Client: My target is a DUF4440 domain-containing protein from Cyanophyceae: MTLTQTHSNSTQVSALQAEPLVERYFTSFNAGDFDATAALFAADGTLNPPFESPIVGNAAIARYLKAEAEGMQAYPESLEVEKLDAGCRRVVVKGRVKAIVFKVNVAWIFEINENEQIYFVRVKLLASMQELLTLRS

My starting minibinder has 63 residues: SREEFIREAREFLARNPELVRRVYEELIREAGGADAERLRRMQEGPSEPWEYYFILEEVKALQ

Here is the predicted structure of the unmutated complex.
Amino acid sequence: MTLTQTHSNSTQVSALQAEPLVERYFTSFNAGDFDATAALFAADGTLNPPFESPIVGNAAIARYLKAEAEGMQAYPESLEVEKLDAGCRRVVVKGRVKAIVFKVNVAWIFEINENEQIYFVRVKLLASMQELLTLRS
Amino acid sequence: SREEFIREAREFLARNPELVRRVYEELIREAGGADAERLRRMQEGPSEPWEYYFILEEVKALQ
Repeated sequence: MTLTQTHSNSTQVSALQAEPLVERYFTSFNAGDFDATAALFAADGTLNPPFESPIVGNAAIARYLKAEAEGMQAYPESLEVEKLDAGCRRVVVKGRVKAIVFKVNVAWIFEINENEQIYFVRVKLLASMQELLTLRS
Repeated sequence: SREEFIREAREFLARNPELVRRVYEELIREAGGADAERLRRMQEGPSEPWEYYFILEEVKALQ
């Protein structure tokens, strides 16, 4: 019986450094360089933000970010990597986004192709809208 | 849906005016400057889904 070595890539600053494409996403986003952020996507890559339909293509993604993400700062706090078929991988980042004085808990679900391009990312708000509309008394 | 969330959020905030007022007062005091002005505009009427989401999370945190 041969032991199979299992790679677990949960969480940590060092794990983000192991994913340079994802690190560039956050660095460019936080610098407000949304042309650079959009350029990390494949030509037909998709950004699925909260509250909106998916946005396809570098130019559309750049326009969306310039319109909606100006002044936001993303703070990644944990990272997990999963290998997918065809040399692709999924990178799930959890952290927070700051806008004005607000900080909200967010997950980014990146899917990255073998050419180091983002072909899909979903941005997910971790507190559901239904949960937020419930009062505690 | 986006429209349903905004409608329900607006109703929730309207039912809880003292909590909402306290949230905005604390945020405005902390922020200062241009951010405080943006928060005062939001207090008069949020318009974007993100704005409603932000305030609801802060109200929830005070409970």

What is the site like?

Consultant: It is largely hydrophobic, taking in target F51, the stretch from A99 to V104, and the region from L125 to L135. The binder's fourth helix supplies much of the contact. Every structure and binding verdict here comes from computation, not experiment.

Client: What does F5G/E57T/E58R do to the binder?

Consultant: F5, in helix 1, rests on target F51 and M129. In helix 4, E57 meets target V104 and L132, and E58 meets target F102. This candidate is expected to be a weaker binder. Its placement is uncertain, but glycine probably costs both packing and helix stability. The start remains the working design.

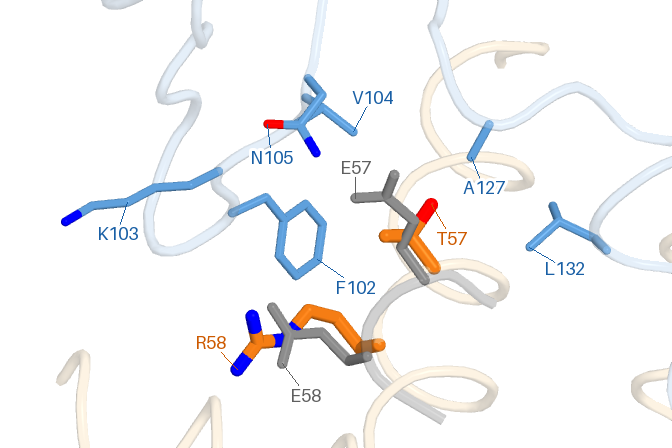
E57T/E58R near target F102, V104 and L132, with old side chains gray, new ones orange and target residues blue. The close-ups each come from a single predicted structure, whose polar contacts are dashed; the description keeps to bonds found in a majority of the models.

Client: What about A31I/L56M/K60I?

Consultant: A31, in helix 2, grazes target V101. In helix 4, L56 touches target L132 and L133, while K60 touches target L132 and hydrogen-bonds to the E131 backbone. The candidate comes out behind in the prediction, with no dependable contacts. Isoleucine's side chain cannot make that bond, which may contribute.

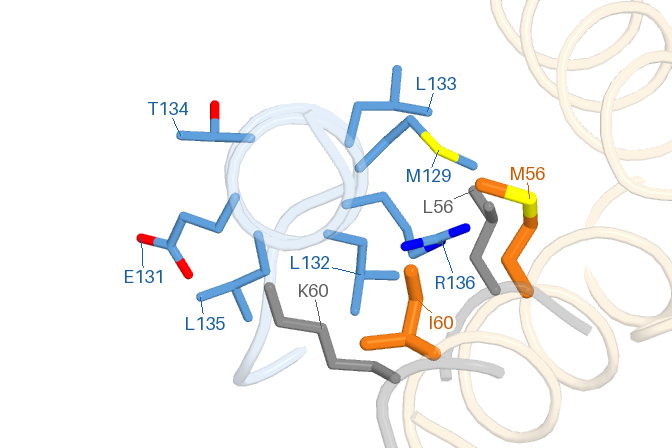
L56M/K60I beside target E131, L132 and L133.

Client: And F12R/Y53Q/F54Y?

Consultant: F12, in helix 1, covers target L133 and L135. In helix 4, Y53 nestles among target F51, V104, L125, A127 and L132, hydrogen-bonding to the A127 backbone, and F54 meets target A99, F102 and V104. A weaker binder is expected. No reliable pose emerges, but added polarity plausibly suits these greasy patches poorly.

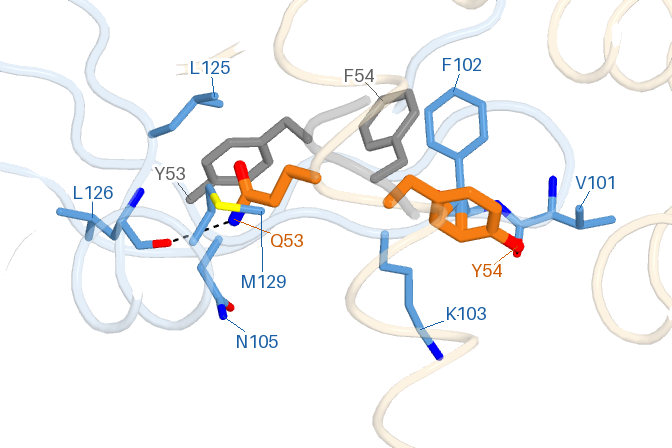
Y53Q/F54Y near target F102, L125 and M129.

Client: How does F5M/N16L/E57I fare?

Consultant: F5 lies against target F51 and M129, and E57 against target V104 and L132, while loop residue N16 has no lasting contact. The prediction puts this candidate behind and leaves its contacts unresolved. All the replacements are hydrophobic, so greasiness alone seems insufficient.

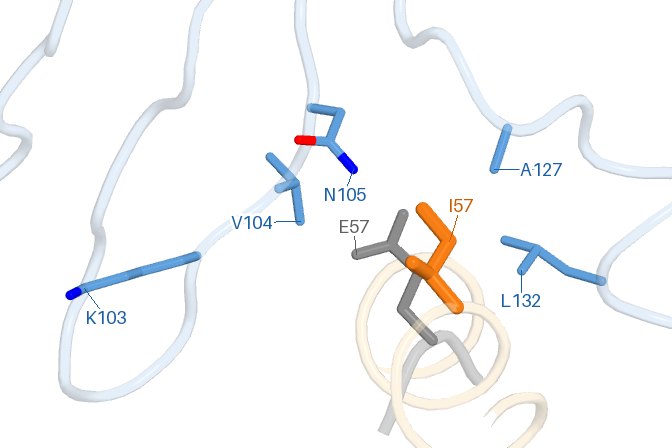
E57I overlaid on the earlier pose, near target V104 and L132.

Client: What happens with D35E/E58I/K60R?

Consultant: D35, in helix 3, touches target I100, E58 touches target F102, and K60 engages target E131 and L132. This is expected to be a weaker binder. Two substitutions preserve charge, but without a trustworthy pose none of the three can be singled out.

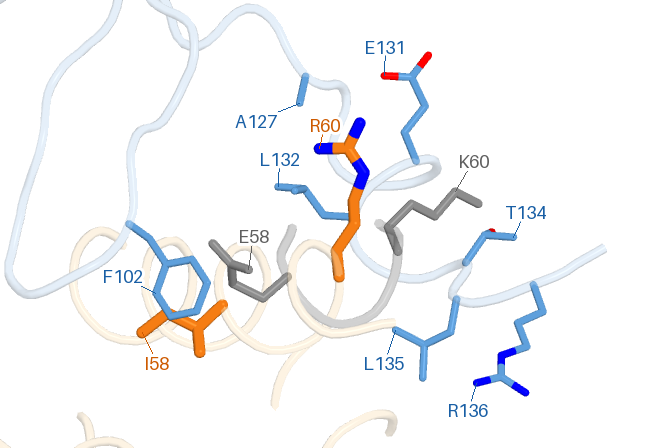
E58I/K60R near target F102, E131 and L132.

Client: And N16M/D35L/F54V?

Consultant: N16 has no steady partner, D35 leans on target I100, and F54 sits against target A99, F102 and V104. It comes out behind in the prediction. The new arrangement is unclear, though valine may be too small for the space the ring fills.

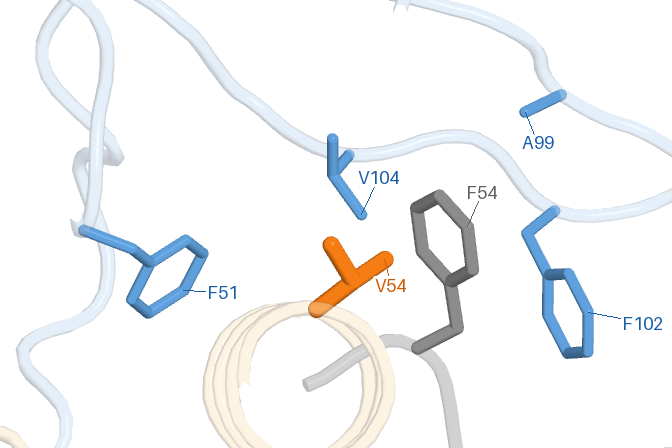
F54V overlaid on the earlier pose, near target A99, F102 and V104.

Client: What of F5M/Y53L/F54W?

Consultant: Binder F5 and Y53 share target F51, Y53 bonds to the target's A127 backbone, and F54 adjoins target F102. The expectation is a weaker binder, with no settled placement. Leucine lacks tyrosine's hydroxyl and tryptophan might crowd its neighbours, so shape may matter here.

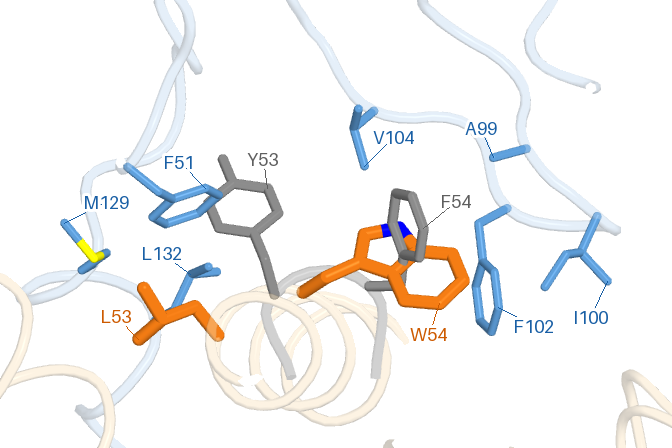
Y53L/F54W overlaid on the earlier pose, near target F51, F102 and V104.

Client: How about R2F/F5H/A31G?

Consultant: R2, in helix 1, brushes target F51 and E52, F5 contacts target F51 and M129, and A31 skims target V101. This candidate falls behind in the prediction. Its contacts are uncertain, but histidine is more polar than phenylalanine, and glycine could loosen helix 2.

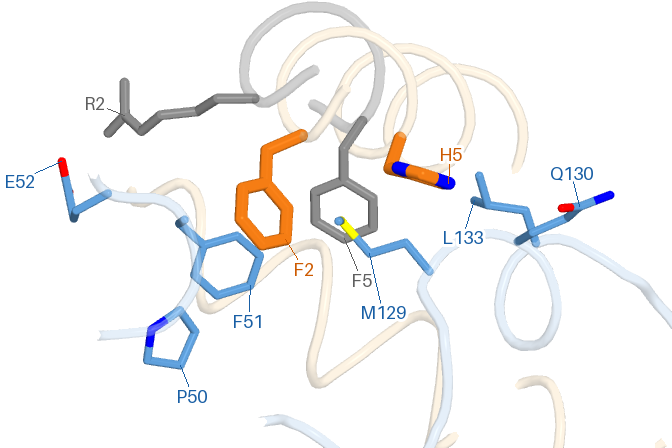
R2F/F5H overlaid on the earlier pose, near target F51, E52 and M129.

Client: What does Y53W/L56N/E58D give?

Consultant: Y53 spans target residues including F51 and L132, L56 covers target L132 and L133, and E58 reaches target F102. It is expected to be a weaker binder and cannot be placed reliably. Tryptophan may fit poorly, while asparagine and aspartate offer little nonpolar surface and tend to destabilize helices.

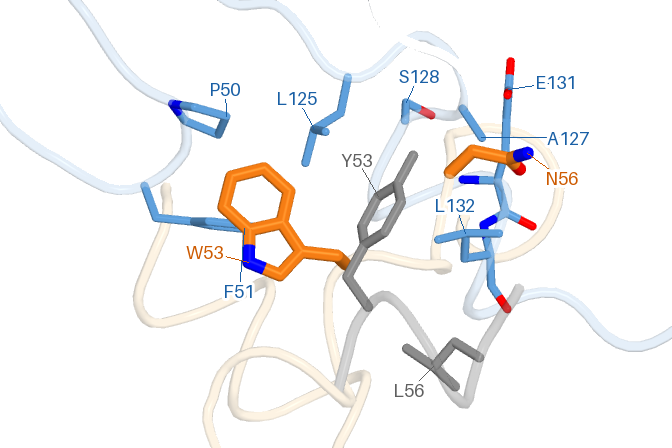
Y53W/L56N overlaid on the earlier pose, near target F51, A127 and L132.

Client: And F5R/L27H/Y53D?

Consultant: Binder F5 and Y53 both meet target F51, and L27, in helix 2, meets target V101 and F102. The candidate comes out behind in the prediction. There is no clear pose to inspect, but burying charges against hydrophobic residues is probably costly.

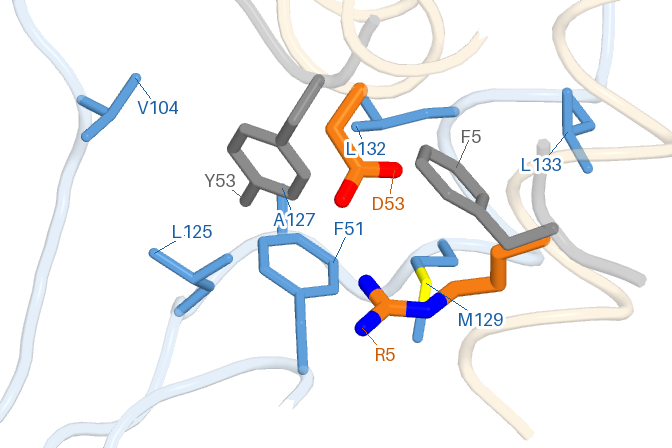
F5R/Y53D overlaid on the earlier pose, near target F51, L125 and M129.

Client: Where does L27V/A31F/Q63M land?

Consultant: L27 contacts target V101 and F102, with A31 just reaching the former. Terminal Q63 touches target L135 and R136, hydrogen-bonding to the latter's backbone. It lands behind in the prediction, its geometry unresolved. Methionine lacks glutamine's amide, and the size changes may disturb helix 2.

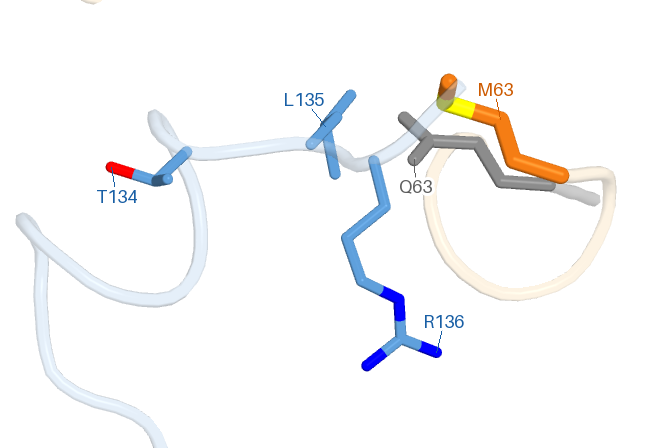
Q63M beside target T134, L135 and R136.

Client: What about F5M/D35E/F54Y?

Consultant: F5 touches target F51 and M129, D35 touches target I100, and F54 faces target A99, F102 and V104. A weaker binder is expected, with no credible pose. These substitutions are fairly conservative, suggesting that at least one position is particular about fit.

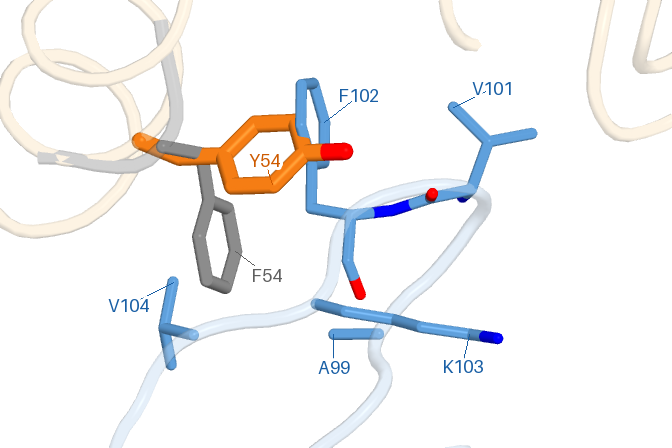
F54Y overlaid on the earlier pose, near target A99, F102 and V104.

Client: And R2E/R38K/E57V?

Consultant: R2 lightly contacts target F51 and E52, R38 in helix 3 rests on target I100, and E57 on target V104 and L132. The prediction places it behind. New contacts are unknown, though glutamate at binder position 2 could repel target E52.

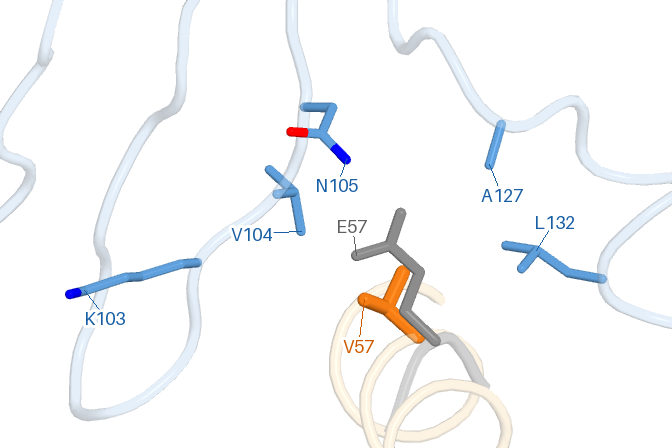
E57V overlaid on the earlier pose, near target V104 and L132.

Client: How does S1G/E51Q/L62A fare?

Consultant: S1 begins the binder, E51 and L62 lie in helix 4, and none steadily touches the target. This candidate comes out ahead in the prediction and becomes the working design. The replacements make no steady contact either, although binder W50 gains packing against target I100. The effect may be indirect, and the contacts do not really explain it.

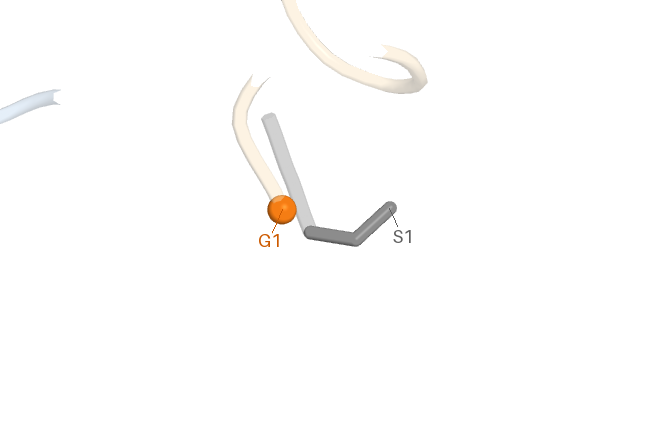
S1G, with no target residue near enough to be drawn.

Client: What happens with E26R/E48S/K60R?

Consultant: In the working design, E26 in helix 2 has no lasting contact. Loop residue E48 touches target E68 and lies near the like charges of target E52 and E68. K60 now rests on target L135. The candidate is expected to be a much stronger binder and becomes the working design, keeping the earlier substitutions.

R26 still has no steady partner, S48 only grazes target E68, and R60 lies against target L132 and L135. Binder R2 gains a salt bridge to target E68 and a backbone-to-backbone hydrogen bond with target F51, while binder W50 trades target I100 for P50. Removing the charge at position 48 plausibly relieves repulsion and lets R2 settle in, but no substitution is isolated. K60R also appears in a candidate that falls behind, so it guarantees nothing.

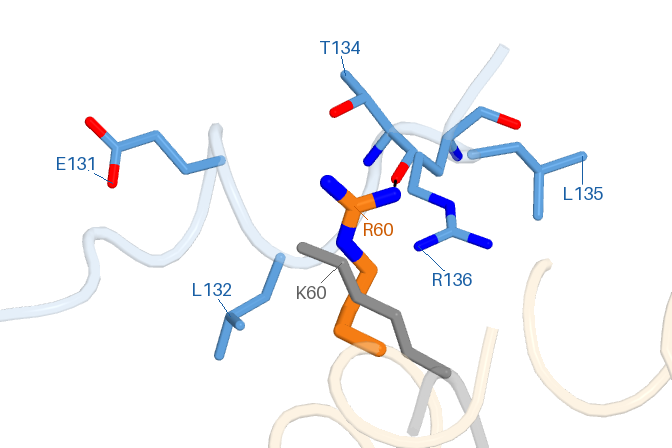
K60R beside target E131, L132 and L135.

Client: And R2N/M42I/E57D?

Consultant: R2 has that bond with target F51, plus salt bridges to target E52 and E68. M42, in helix 3, touches target F102, and E57 touches target L132. This candidate comes out far behind in the prediction, so the working design stands.

N2 contacts target P50 and F51 but loses the bond and bridges. I42 merely brushes target I100, D57 scarcely reaches target K103 and V104, and binder L56 loses target L133. Lost charge pairing and thinner packing probably both contribute.

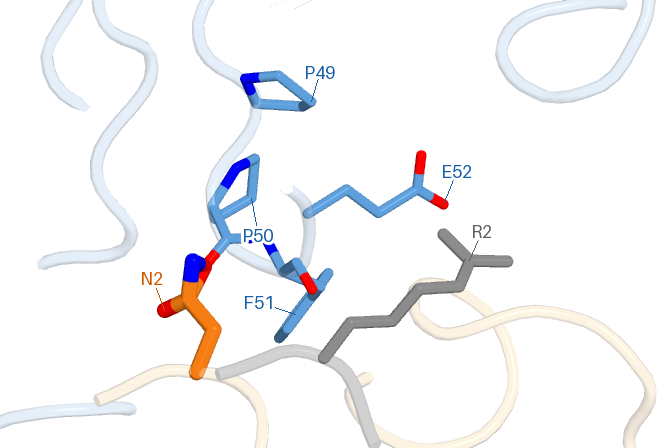
R2N near target P50, F51 and E52, with the old binder overlaid on the new pose.

Client: Which design is best overall?

Consultant: The one carrying S1G/E26R/E48S/E51Q/K60R/L62A. It has a confidently predicted interface and is expected to be a much stronger binder than the start. Its sequence is: GREEFIREAREFLARNPELVRRVYERLIREAGGADAERLRRMQEGPSSPWQYYFILEEVRAAQ

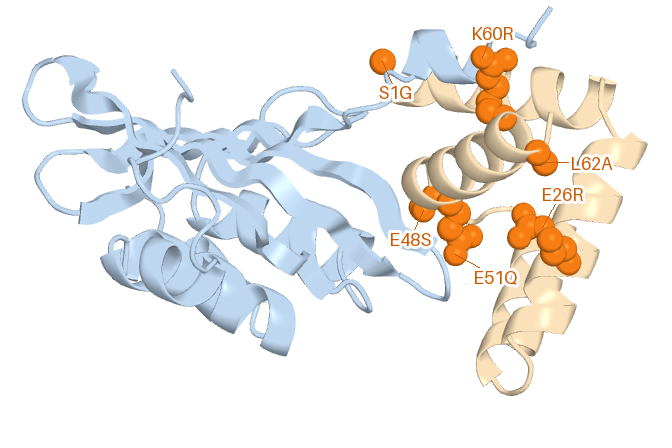
The whole final complex, target pale blue and binder pale orange, with side chains that differ from the start as orange spheres.

Client: So what does this target want from a binder?

Consultant: The predictions favor an aromatic core on helix 4. Binder W50 meets target P50, F51, M72 and L125 and hydrogen-bonds to target Y64. Y53 combines broad packing with a bond to the target's A127 backbone, and F54 fits against target A99, F102 and V104.

Around that core they favor hydrophobic side chains: binder F5 on target F51 and M129, binder L27, L39 and M42 on target F102, and binder F12 and L56 on target L133. Long charged side chains also supply packing, with binder E57 and R60 on target L132 and binder E58 on target F102. Near target E52 and E68, they favor arginine at binder position 2 and a small neutral residue at 48.

They argue against acidic residues facing that patch, reshaping the contacting aromatics or making them polar, and shortening the side chains at binder positions 57 and 58. Since every candidate combines substitutions, each single-position preference remains an inference.